# A minibinder at the sheet and loops of an Ecp2 domain protein

A tryptophan lies on a strand of our target, with other aromatic rings and several aspartates for company. The target is an Ecp2 effector protein domain-containing protein from the fungal family Ajellomycetaceae, and across that tryptophan we have a helical minibinder of 78 residues. Nothing here is measured: all structures and effects on binding are computational predictions.

Target sequence: MKISTFLVAAVGVVTQAVAAEWPLKFRGSEISCYDNGWSVNGNSPSIFEATAQFCNKYRGRNIDKEGYPPDEIVELKTPQGHPFKLWLYFWSHSQDSVIWDSDLCIKLYQDVIQGCEALKGYDVGRFMGGAARPGPTSWTAGIDCDNSSCPRFRKRFEKKRNTV

Starting binder: MVKEKSVEEAKKLIKKLAKKAEKSKDEIIKRYMRAFYRVGEMLTIEEAKDFLKKLRAFMKRHGLPEPKELEEILEALE

This is the structural model for those sequences.
């Protein structure tokens, strides 16, 4: 029944749907896009550089099951010169120690960043954070503002609520 | 059928815990509880049990009160 309703949407991008369905899909990844964050477009260093550097830190290393998921706080500057802190994590859902997968990590960050911009119909270059995974029982790459750097964010994109 | 209902209960519980954690003075608690909430919104039956075990372990490690509902949900998921 709801499938036929979505078929009426002839636009090639379904970002405007009031999506009750989760997760969103982009280039083989399942993604979630946050609607209460901040734009990182044009920042220095770019978030693509920042995520790739994070993903490469532990290349090939065994990540202890008893530790925190690896994470990093990265300080960036907006195009207007305002500082903010970006929080990155790459989280295994396994109860066992796992080998860090840098290539998957890089891909997941690219997918969530580019997928949220493509699927959510944000203003040009606005990305407010999100998470990506290749499937339900695997890794999750997350990117968000740090708690102290999150702007107070009214739900300016409320009509694009689409998680779960 | 019981497991699907338990997964939805888990999502609601995690959201409640994450909202409470936003008032914490501990930056690690705030960050990780937000991650649990964000990832938990994607939660499915296949991963729910292991994910909730990680949440429980995190809460024990940081001395957070473990809600009774968490154990009930874990038992329902087997």
């Amino acid at each position: 029944m709801k499938i036929s309703t979505f078929l009426v949407a002839a636009v090639g991008v379904v970002t405007q749907a009031v999506a009750a369905e989760w997760p969103l899909k982009f280039r083989g990844s399942e993604i979630s896009c946050y609607d209460n964050g901040w734009s990182v477009n044009g920042n220095s260093p770019s978030i693509f550089e920042a995520t790739a550097q994070f993903c490469n830190k532990y290349r090939g290393r065994n990540i202890d099951k008893e530790g925190y998921p690896p994470d990093e706080i990265v300080e960036l500057k907006t195009p207007q010169g305002h500082p903010f802190k970006l929080w990155l994590y790459f989280w295994s859902h396994s109860q066992d120690s796992v080998i860090w997968d840098s290539d998957l990590c890089i891909k997941l960050y690219q997918d969530v960043i580019q997928g949220c911009e493509a699927l959510k119909g944000y203003d040009v270059g606005r990305f407010m954070g999100g998470a990506a995974r290749p499937g339900p029982t695997s890794w999750t790459a997350g990117i968000d503002c740090d708690n102290s750097s999150c702007p107070r964010f009214r739900k300016r994109f409320e009509k694009k609520r689409n998680t779960v | 059928m019981v497991k699907e209902k338990s997964v939805e209960e888990a999502k609601k519980l995690i959201k409640k815990l994450a909202k409470k954690a936003e008032k914490s003075k501990d930056e690690i608690i705030k960050r990780y509880m937000r991650a649990f909430y964000r990832v938990g919104e994607m939660l499915t039956i296949e991963e729910a049990k292991d994910f909730l075990k990680k949440l429980r372990a995190f809460m024990k490690r940081h001395g957070l009160p473990e809600p009774k509902e968490l154990e009930e949900i874990l038992e329902a998921l087997e």

The tryptophan is the target's Trp87. The binder's second helix runs over it and its neighbours on the target, Tyr89 and Trp91. A binder loop then passes the target's Arg133, and the third helix returns toward the target's Tyr68. In each trial, a script makes replacements in the best binder so far, which we call the reference.

## The second helix and the loop beyond it

We begin with Lys30Gln and Met42Glu together. Binder Lys30 rests against the target's Asn147. Met42 lies among the target's Trp22, Ser32 and Arg133, and its backbone hydrogen-bonds to that arginine. The variant scores below the reference. It cannot be placed reliably on the target, so we have no new contacts to read. A carboxylate may be a poor substitute for methionine beside a tryptophan ring, but either replacement could be responsible.

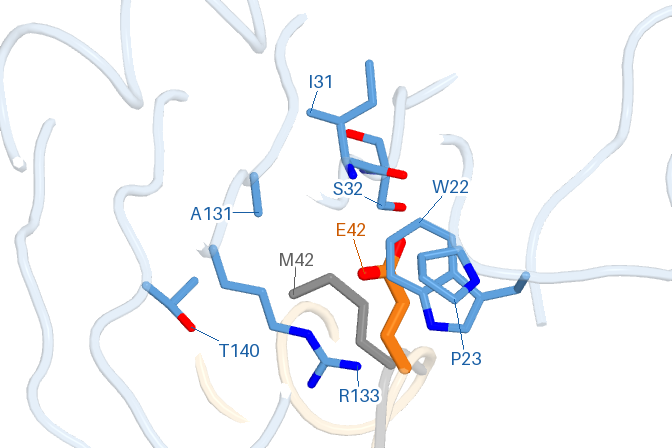
Met42Glu, with the variant laid onto the earlier design's pose, shows the old side chain in gray, the new one in orange and target residues including Trp22, Ser32 and Arg133 in blue. Only one of the repeated predictions is pictured each time, with dashes for its possible hydrogen bonds; the text goes by what most predictions agree on, which may be fewer bonds.

The second trial pairs Met42Ser with Glu46Asp, changing the same methionine and a binder loop residue that only grazes the target's Thr137. This pair comes out behind in the prediction, again with an uncertain placement. Since Glu46 has so little contact to lose, we might suspect the shortened side chain at position 42, although this trial cannot separate the two.

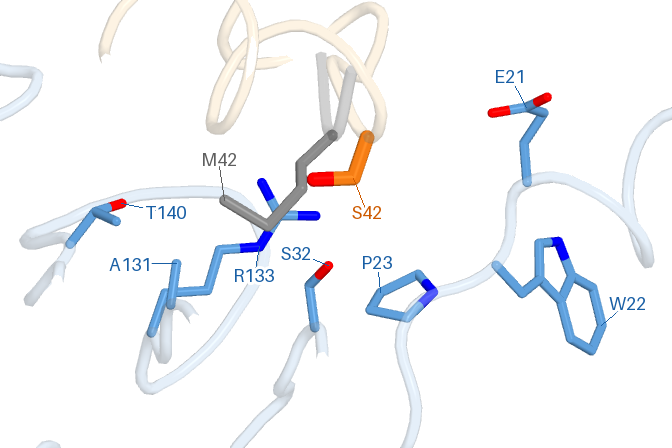
Met42Ser is shown beside the target's Trp22, Ser32, Ala131 and Arg133.

Next is Glu47Asp alone. In the binder's loop, Glu47 forms a salt bridge with the target's Arg133 and leans on its Pro136. The replacement scores above the reference, and we carry it forward. Aspartate keeps the salt bridge and gives up the proline contact. It offers the same charge on a side chain one carbon shorter, so perhaps a compact residue is easier to fit here.

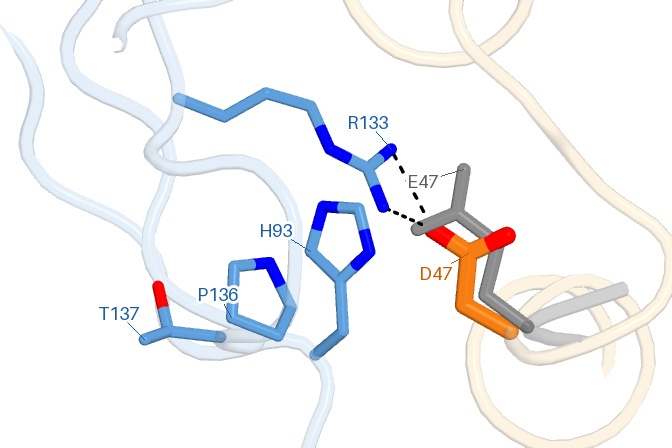
Glu47Asp appears with the target's His93, Arg133, Pro136 and Thr137.

Now take Phe36Met with Asp47Tyr. Binder Phe36 touches the target's Trp91, and Asp47 holds the salt bridge we have just seen. In the prediction, the variant comes out behind. Methionine still reaches Trp91, while tyrosine lies against the target's His93 and Arg133, with a hydrogen bond in place of the salt bridge. Other contacts shift too, with binder Arg31 trading the target's Asp146 for Asp71. The cost could come from added bulk at position 47, the lost ring at 36, or both.

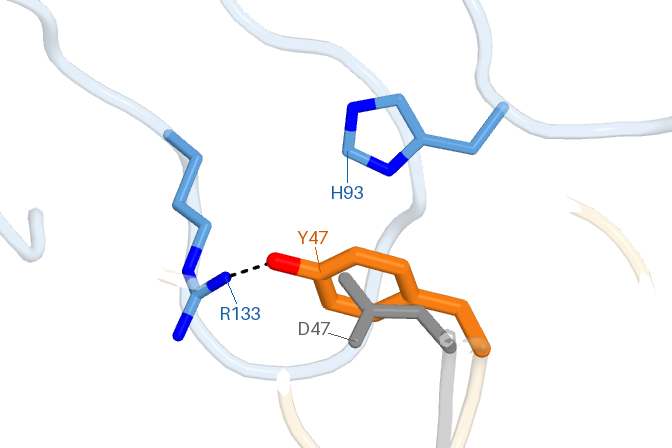
Asp47Tyr is drawn with the target's His93 and Arg133.

Val39Gly takes us back into the second helix, where the valine meets the target's Tyr89 and His93. It scores far below the reference, and no dependable arrangement of the complex emerges. Glycine removes a nonpolar side chain and also makes a helix less stable, so the damage may involve both the contact and the structure that presents it.

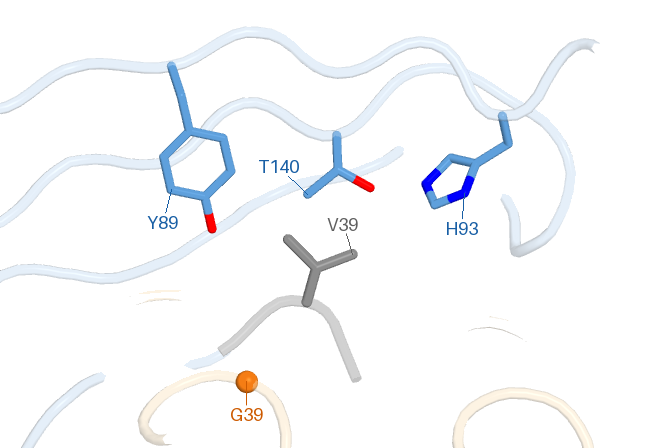
Val39Gly is shown near the target's Tyr89, His93 and Thr140.

One turn earlier comes Ala35Phe. The alanine's methyl group faces the target's Trp87, Tyr89 and Trp91. Phenylalanine comes out ahead in the prediction and joins Asp47 in the reference. It retains those aromatic partners and extends to the target's Pro69. Elsewhere, binder Arg34 gains contact with Trp87 and Lys54 with Trp91, while binder Arg31 and Tyr32 lose some interactions. The likely explanation is that this aromatic patch has room that alanine leaves empty and a ring can fill.

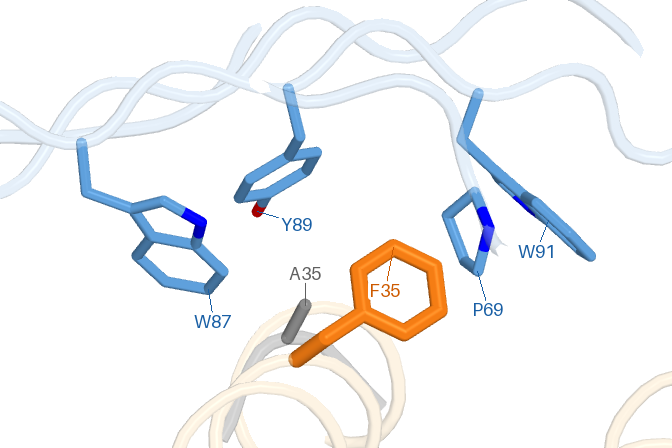
Ala35Phe sits among the target's Pro69, Trp87, Tyr89 and Trp91.

On this reference we try Met42Ser by itself. The methionine now touches the target's Trp22, Ser32, Ala131 and Arg133, still with its backbone bonded to the arginine. The variant scores far below the reference. Serine touches Trp22 and hydrogen-bonds to it, but the other contacts disappear. Together with the earlier variants at this position, that suggests a need for a long nonpolar side chain, which a new hydrogen bond does not make up for.

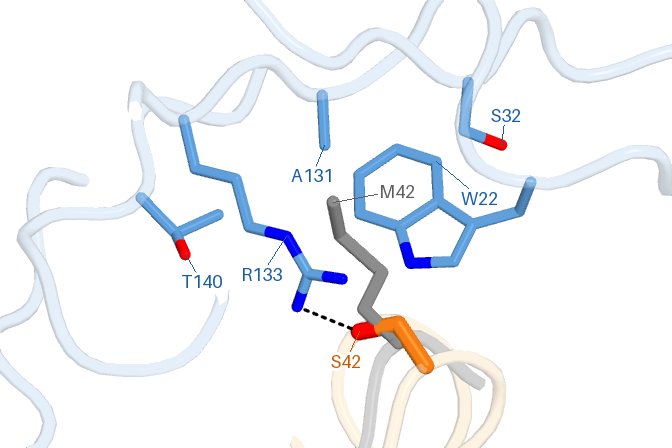
Met42Ser is seen against the target's Trp22, Ser32, Ala131, Arg133 and Thr140.

## The flanks of the aromatic patch

Arg38Leu changes a second-helix residue that lies along the target's Tyr34 and forms a salt bridge with its Asp144, while also sitting near the positive charge of its Arg156. Leucine comes out far behind in the prediction. It preserves the Tyr34 contact and removes the pairing of like charges, but loses the salt bridge. We can infer that reaching Asp144 is worth more than relieving any repulsion from Arg156.

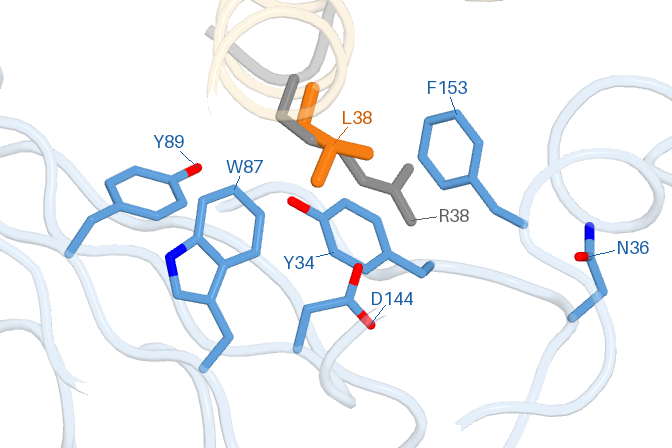
Arg38Leu is shown with target residues including Tyr34, Asn36 and Asp144.

On the third helix, we combine Asp50Glu and Phe58Tyr. Binder Asp50 touches and hydrogen-bonds to the target's Gln95, and Phe58 rests on the target's Tyr68. The pair scores far below the reference, leaving the binder's position unresolved. Both replacements look conservative, adding only a methylene and a hydroxyl. Either might upset a close fit, but we have no contacts to tell us which.

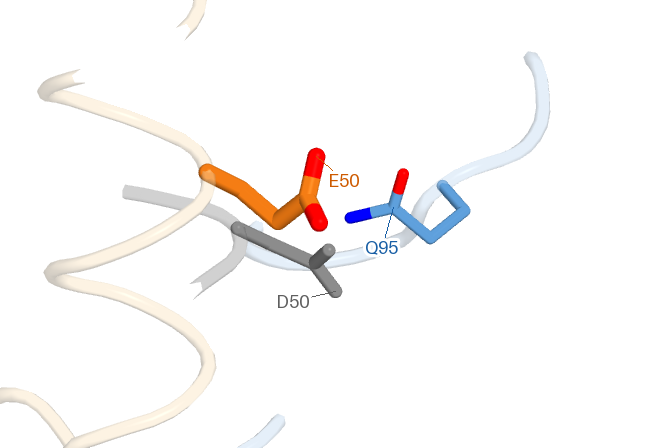
Asp50Glu is drawn beside the target's Gln95, with the variant laid onto the earlier design's pose.

Lys19Leu and Phe58Leu come next. Lys19, in the binder's first helix, has no consistent partner on the target, whereas Phe58 has the target's Tyr68. The prediction puts this variant far behind, without a trustworthy placement. Losing a contact between rings is one plausible cause, though removing a charge from the first helix could also affect the binder itself.

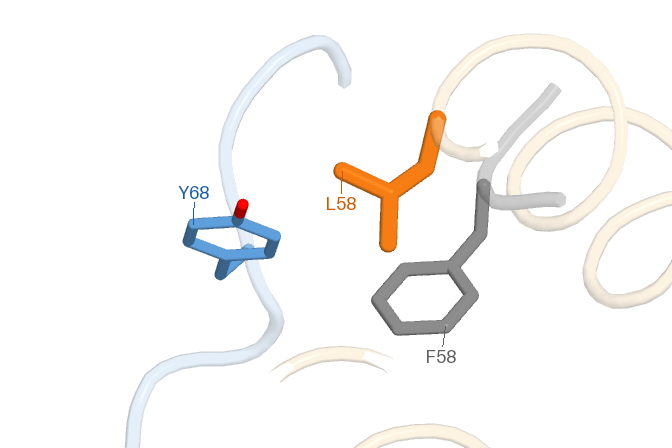
Phe58Leu appears next to the target's Tyr68, with the variant superimposed on the earlier design's pose.

What about Arg38Trp? Here a large aromatic group replaces the arginine that spans the target's Tyr34 and Asp144. It scores far below the reference, and the modelled complex is too uncertain to interpret. Leucine and tryptophan differ greatly in shape, yet neither offers Asp144 a positive charge, which is the simplest reading of both results.

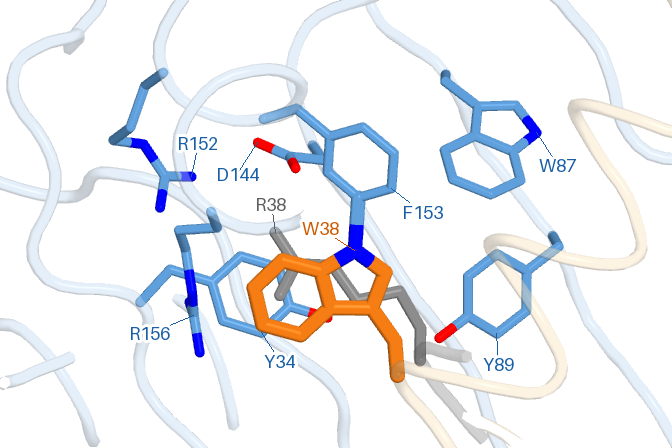
Arg38Trp is shown amid target residues including Tyr34, Asp144, Phe153 and Arg156.

## The binder's connecting loop

Leu43Ala shortens a loop residue that only brushes the target's Trp22. This one comes out far behind in the prediction. Alanine makes no persistent contact with the target, and binder Val39 and Arg61 even gain interactions, so the contacts do not explain the result. Possibly the leucine supports the binder's own fold where the helix ends.

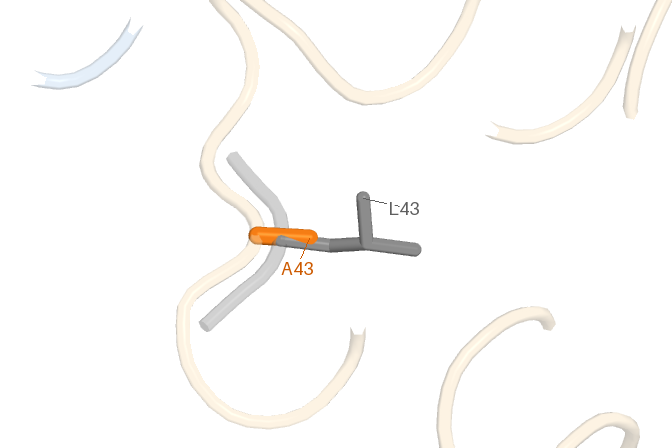
Leu43Ala is shown with no target residue near enough to be drawn.

Further along the loop we try Asp47Thr. In the current reference, the aspartate has its salt bridge to the target's Arg133 and also touches and hydrogen-bonds to the target's His93. Threonine scores above the reference and is kept. It sits against the target's His93 and Thr137, with neither of those polar bonds. Meanwhile binder Phe51 meets His93, and binder Arg31 recovers its salt bridge to the target's Asp146. So the charge at position 47 appears dispensable. A preference for a compact side chain would fit glutamate, aspartate, tyrosine and threonine alike.

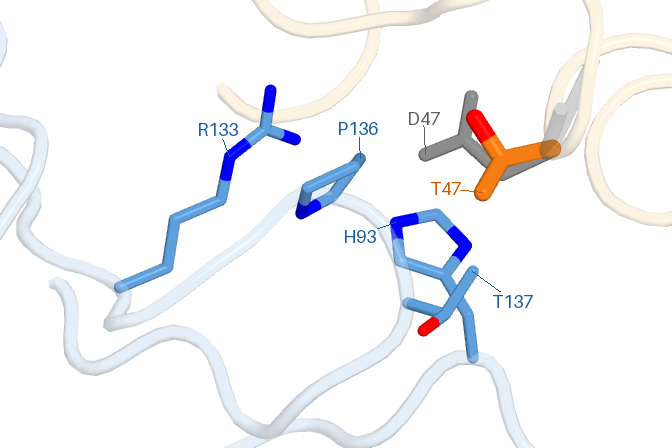
Asp47Thr is drawn among the target's His93, Arg133, Pro136 and Thr137.

## The aromatic surface and its acidic edge

With Phe35Met we return to the binder ring lying among the target's Pro69, Trp87, Tyr89 and Trp91. Methionine scores far below the reference. It reaches the same partners, while binder Tyr32 gains contact with Trp87 and Phe51 loses the target's His93. The identity of the partners therefore tells us little. Presumably a broad, rigid ring fits these aromatic surfaces better than either a flexible chain or a methyl group.

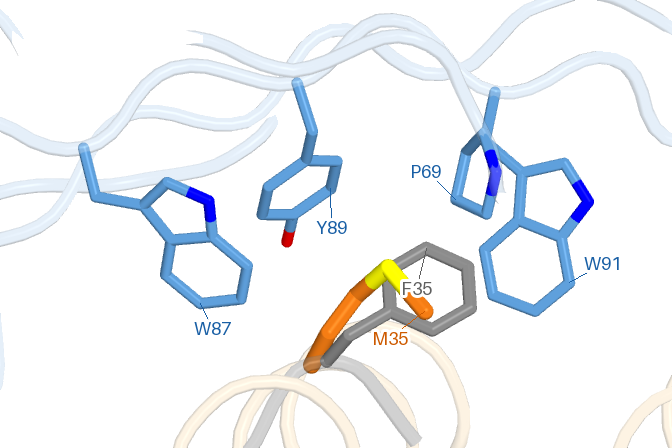
Phe35Met is seen with the target's Pro69, Trp87, Tyr89 and Trp91.

Arg31Glu reverses a charge on the second helix. The arginine lies across the target's Ile73 and Trp87 and pairs with its Asp146. The variant comes out far behind in the prediction and has no well-defined position on the target. Glutamate would bring negative charge toward the target's Asp146 and Asp71, so attraction probably turns into repulsion.

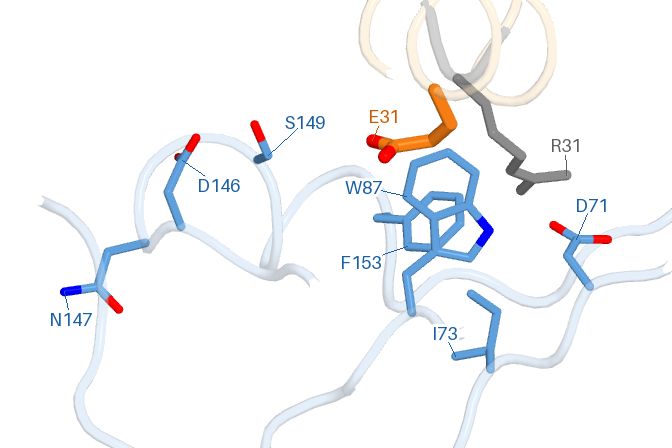
Arg31Glu appears with target residues including Asp71, Ile73, Trp87 and Asp146.

A turn along, Arg34Glu replaces an arginine that touches the target's Trp87 and hydrogen-bonds to its Asn147. It scores far below the reference, with no reliable picture of the complex. The target's Asp144 is close by, and this edge of the site seems unwelcoming to another carboxylate.

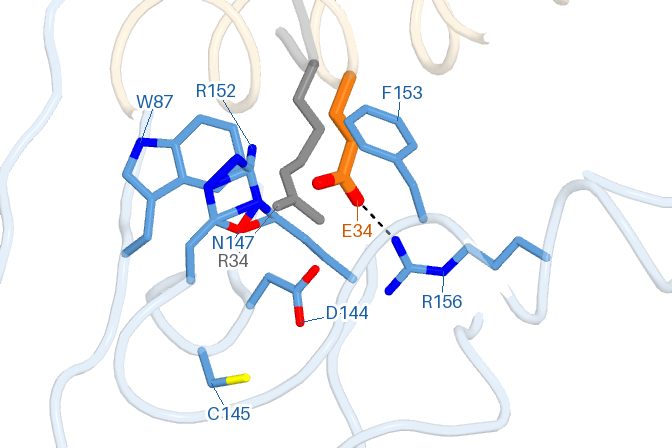
Arg34Glu is shown near the target's Trp87, Asp144, Cys145 and Asn147.

Now we take Phe58Leu alone, at the third helix's contact with the target's Tyr68. In the prediction it comes out far behind. Leucine still touches Tyr68, but binder Phe51 loses the target's His93, and binder Arg31 switches from the target's Asp146 to Asp71. This replacement is thus costly even without Lys19Leu. A flat phenyl ring may seat the helix in a way leucine cannot, and the earlier tyrosine variant, although it carries another replacement, cautions against assuming that any ring will do.

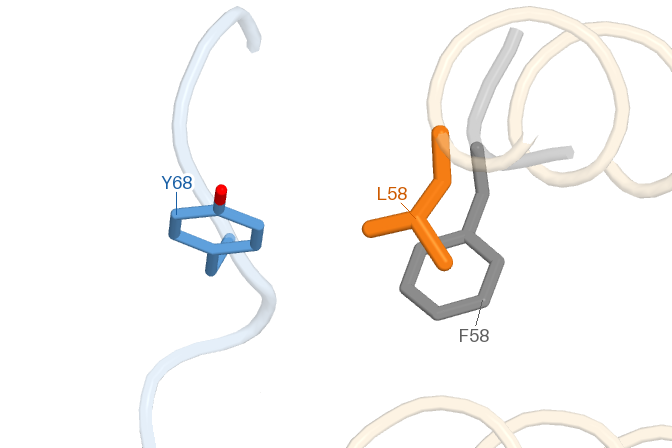
Phe58Leu is drawn against the target's Tyr68.

Consider Arg34Lys together with Glu41Val. Binder Arg34 has its contacts with the target's Trp87 and Asn147, while Glu41 only skims the target's Trp22. The pair scores above the reference, and both replacements are carried forward. Lysine keeps the arginine's interactions, adding a salt bridge to the target's Asp144 and a hydrogen bond to the backbone of its Cys145. Valine settles against Trp22 and hydrogen-bonds to it through its own backbone. A well-placed positive charge and a nonpolar neighbour for tryptophan both make chemical sense, but we cannot assign the gain to either.

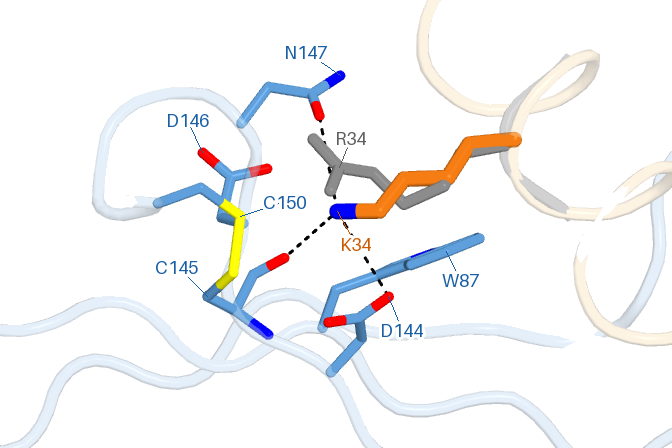
Arg34Lys is shown with target residues including Trp87, Asp144, Cys145 and Asn147.

## The interface as a whole

That variant is the best design of the run, and it comes out far ahead of the start in the prediction. It carries Arg34Lys, Ala35Phe, Glu41Val and Glu47Thr, the threonine arriving by way of aspartate.

Final binder: MVKEKSVEEAKKLIKKLAKKAEKSKDEIIKRYMKFFYRVGVMLTIETAKDFLKKLRAFMKRHGLPEPKELEEILEALE

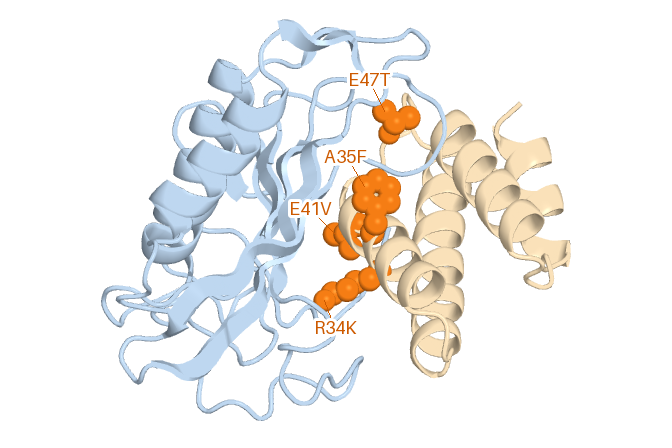
The whole final complex shows the target in pale blue and the binder in pale orange, with the side chains that differ from the start as orange spheres.

So what does this target want from a binder? The predictions favor a nonpolar centre, with phenylalanine at binder position 35 against the target's Trp87, Tyr89 and Trp91, and valine at 39 beside it. Toward one end they favor methionine at 42, reaching between the target's Trp22 and Arg133, and toward the other, phenylalanine at 58 on the target's Tyr68.

Along the target's Asp144 and Asp146, they favor positive side chains: arginine at binder positions 31 and 38, and lysine at 34, which is tested only together with valine at 41. In the binder's loop they favor a compact residue at 47, with threonine the best of those tried, and keeping leucine at 43 despite its slight contact with the target.

What the predictions tell us to avoid is negative charge at binder positions 31 and 34, a hydrophobic substitute for the arginine at 38, and cutting back the side chains at 39, 42 and 43. At 35 and 58, they favor keeping the phenyl rings, even where a nonaromatic side chain can reach the same target residues.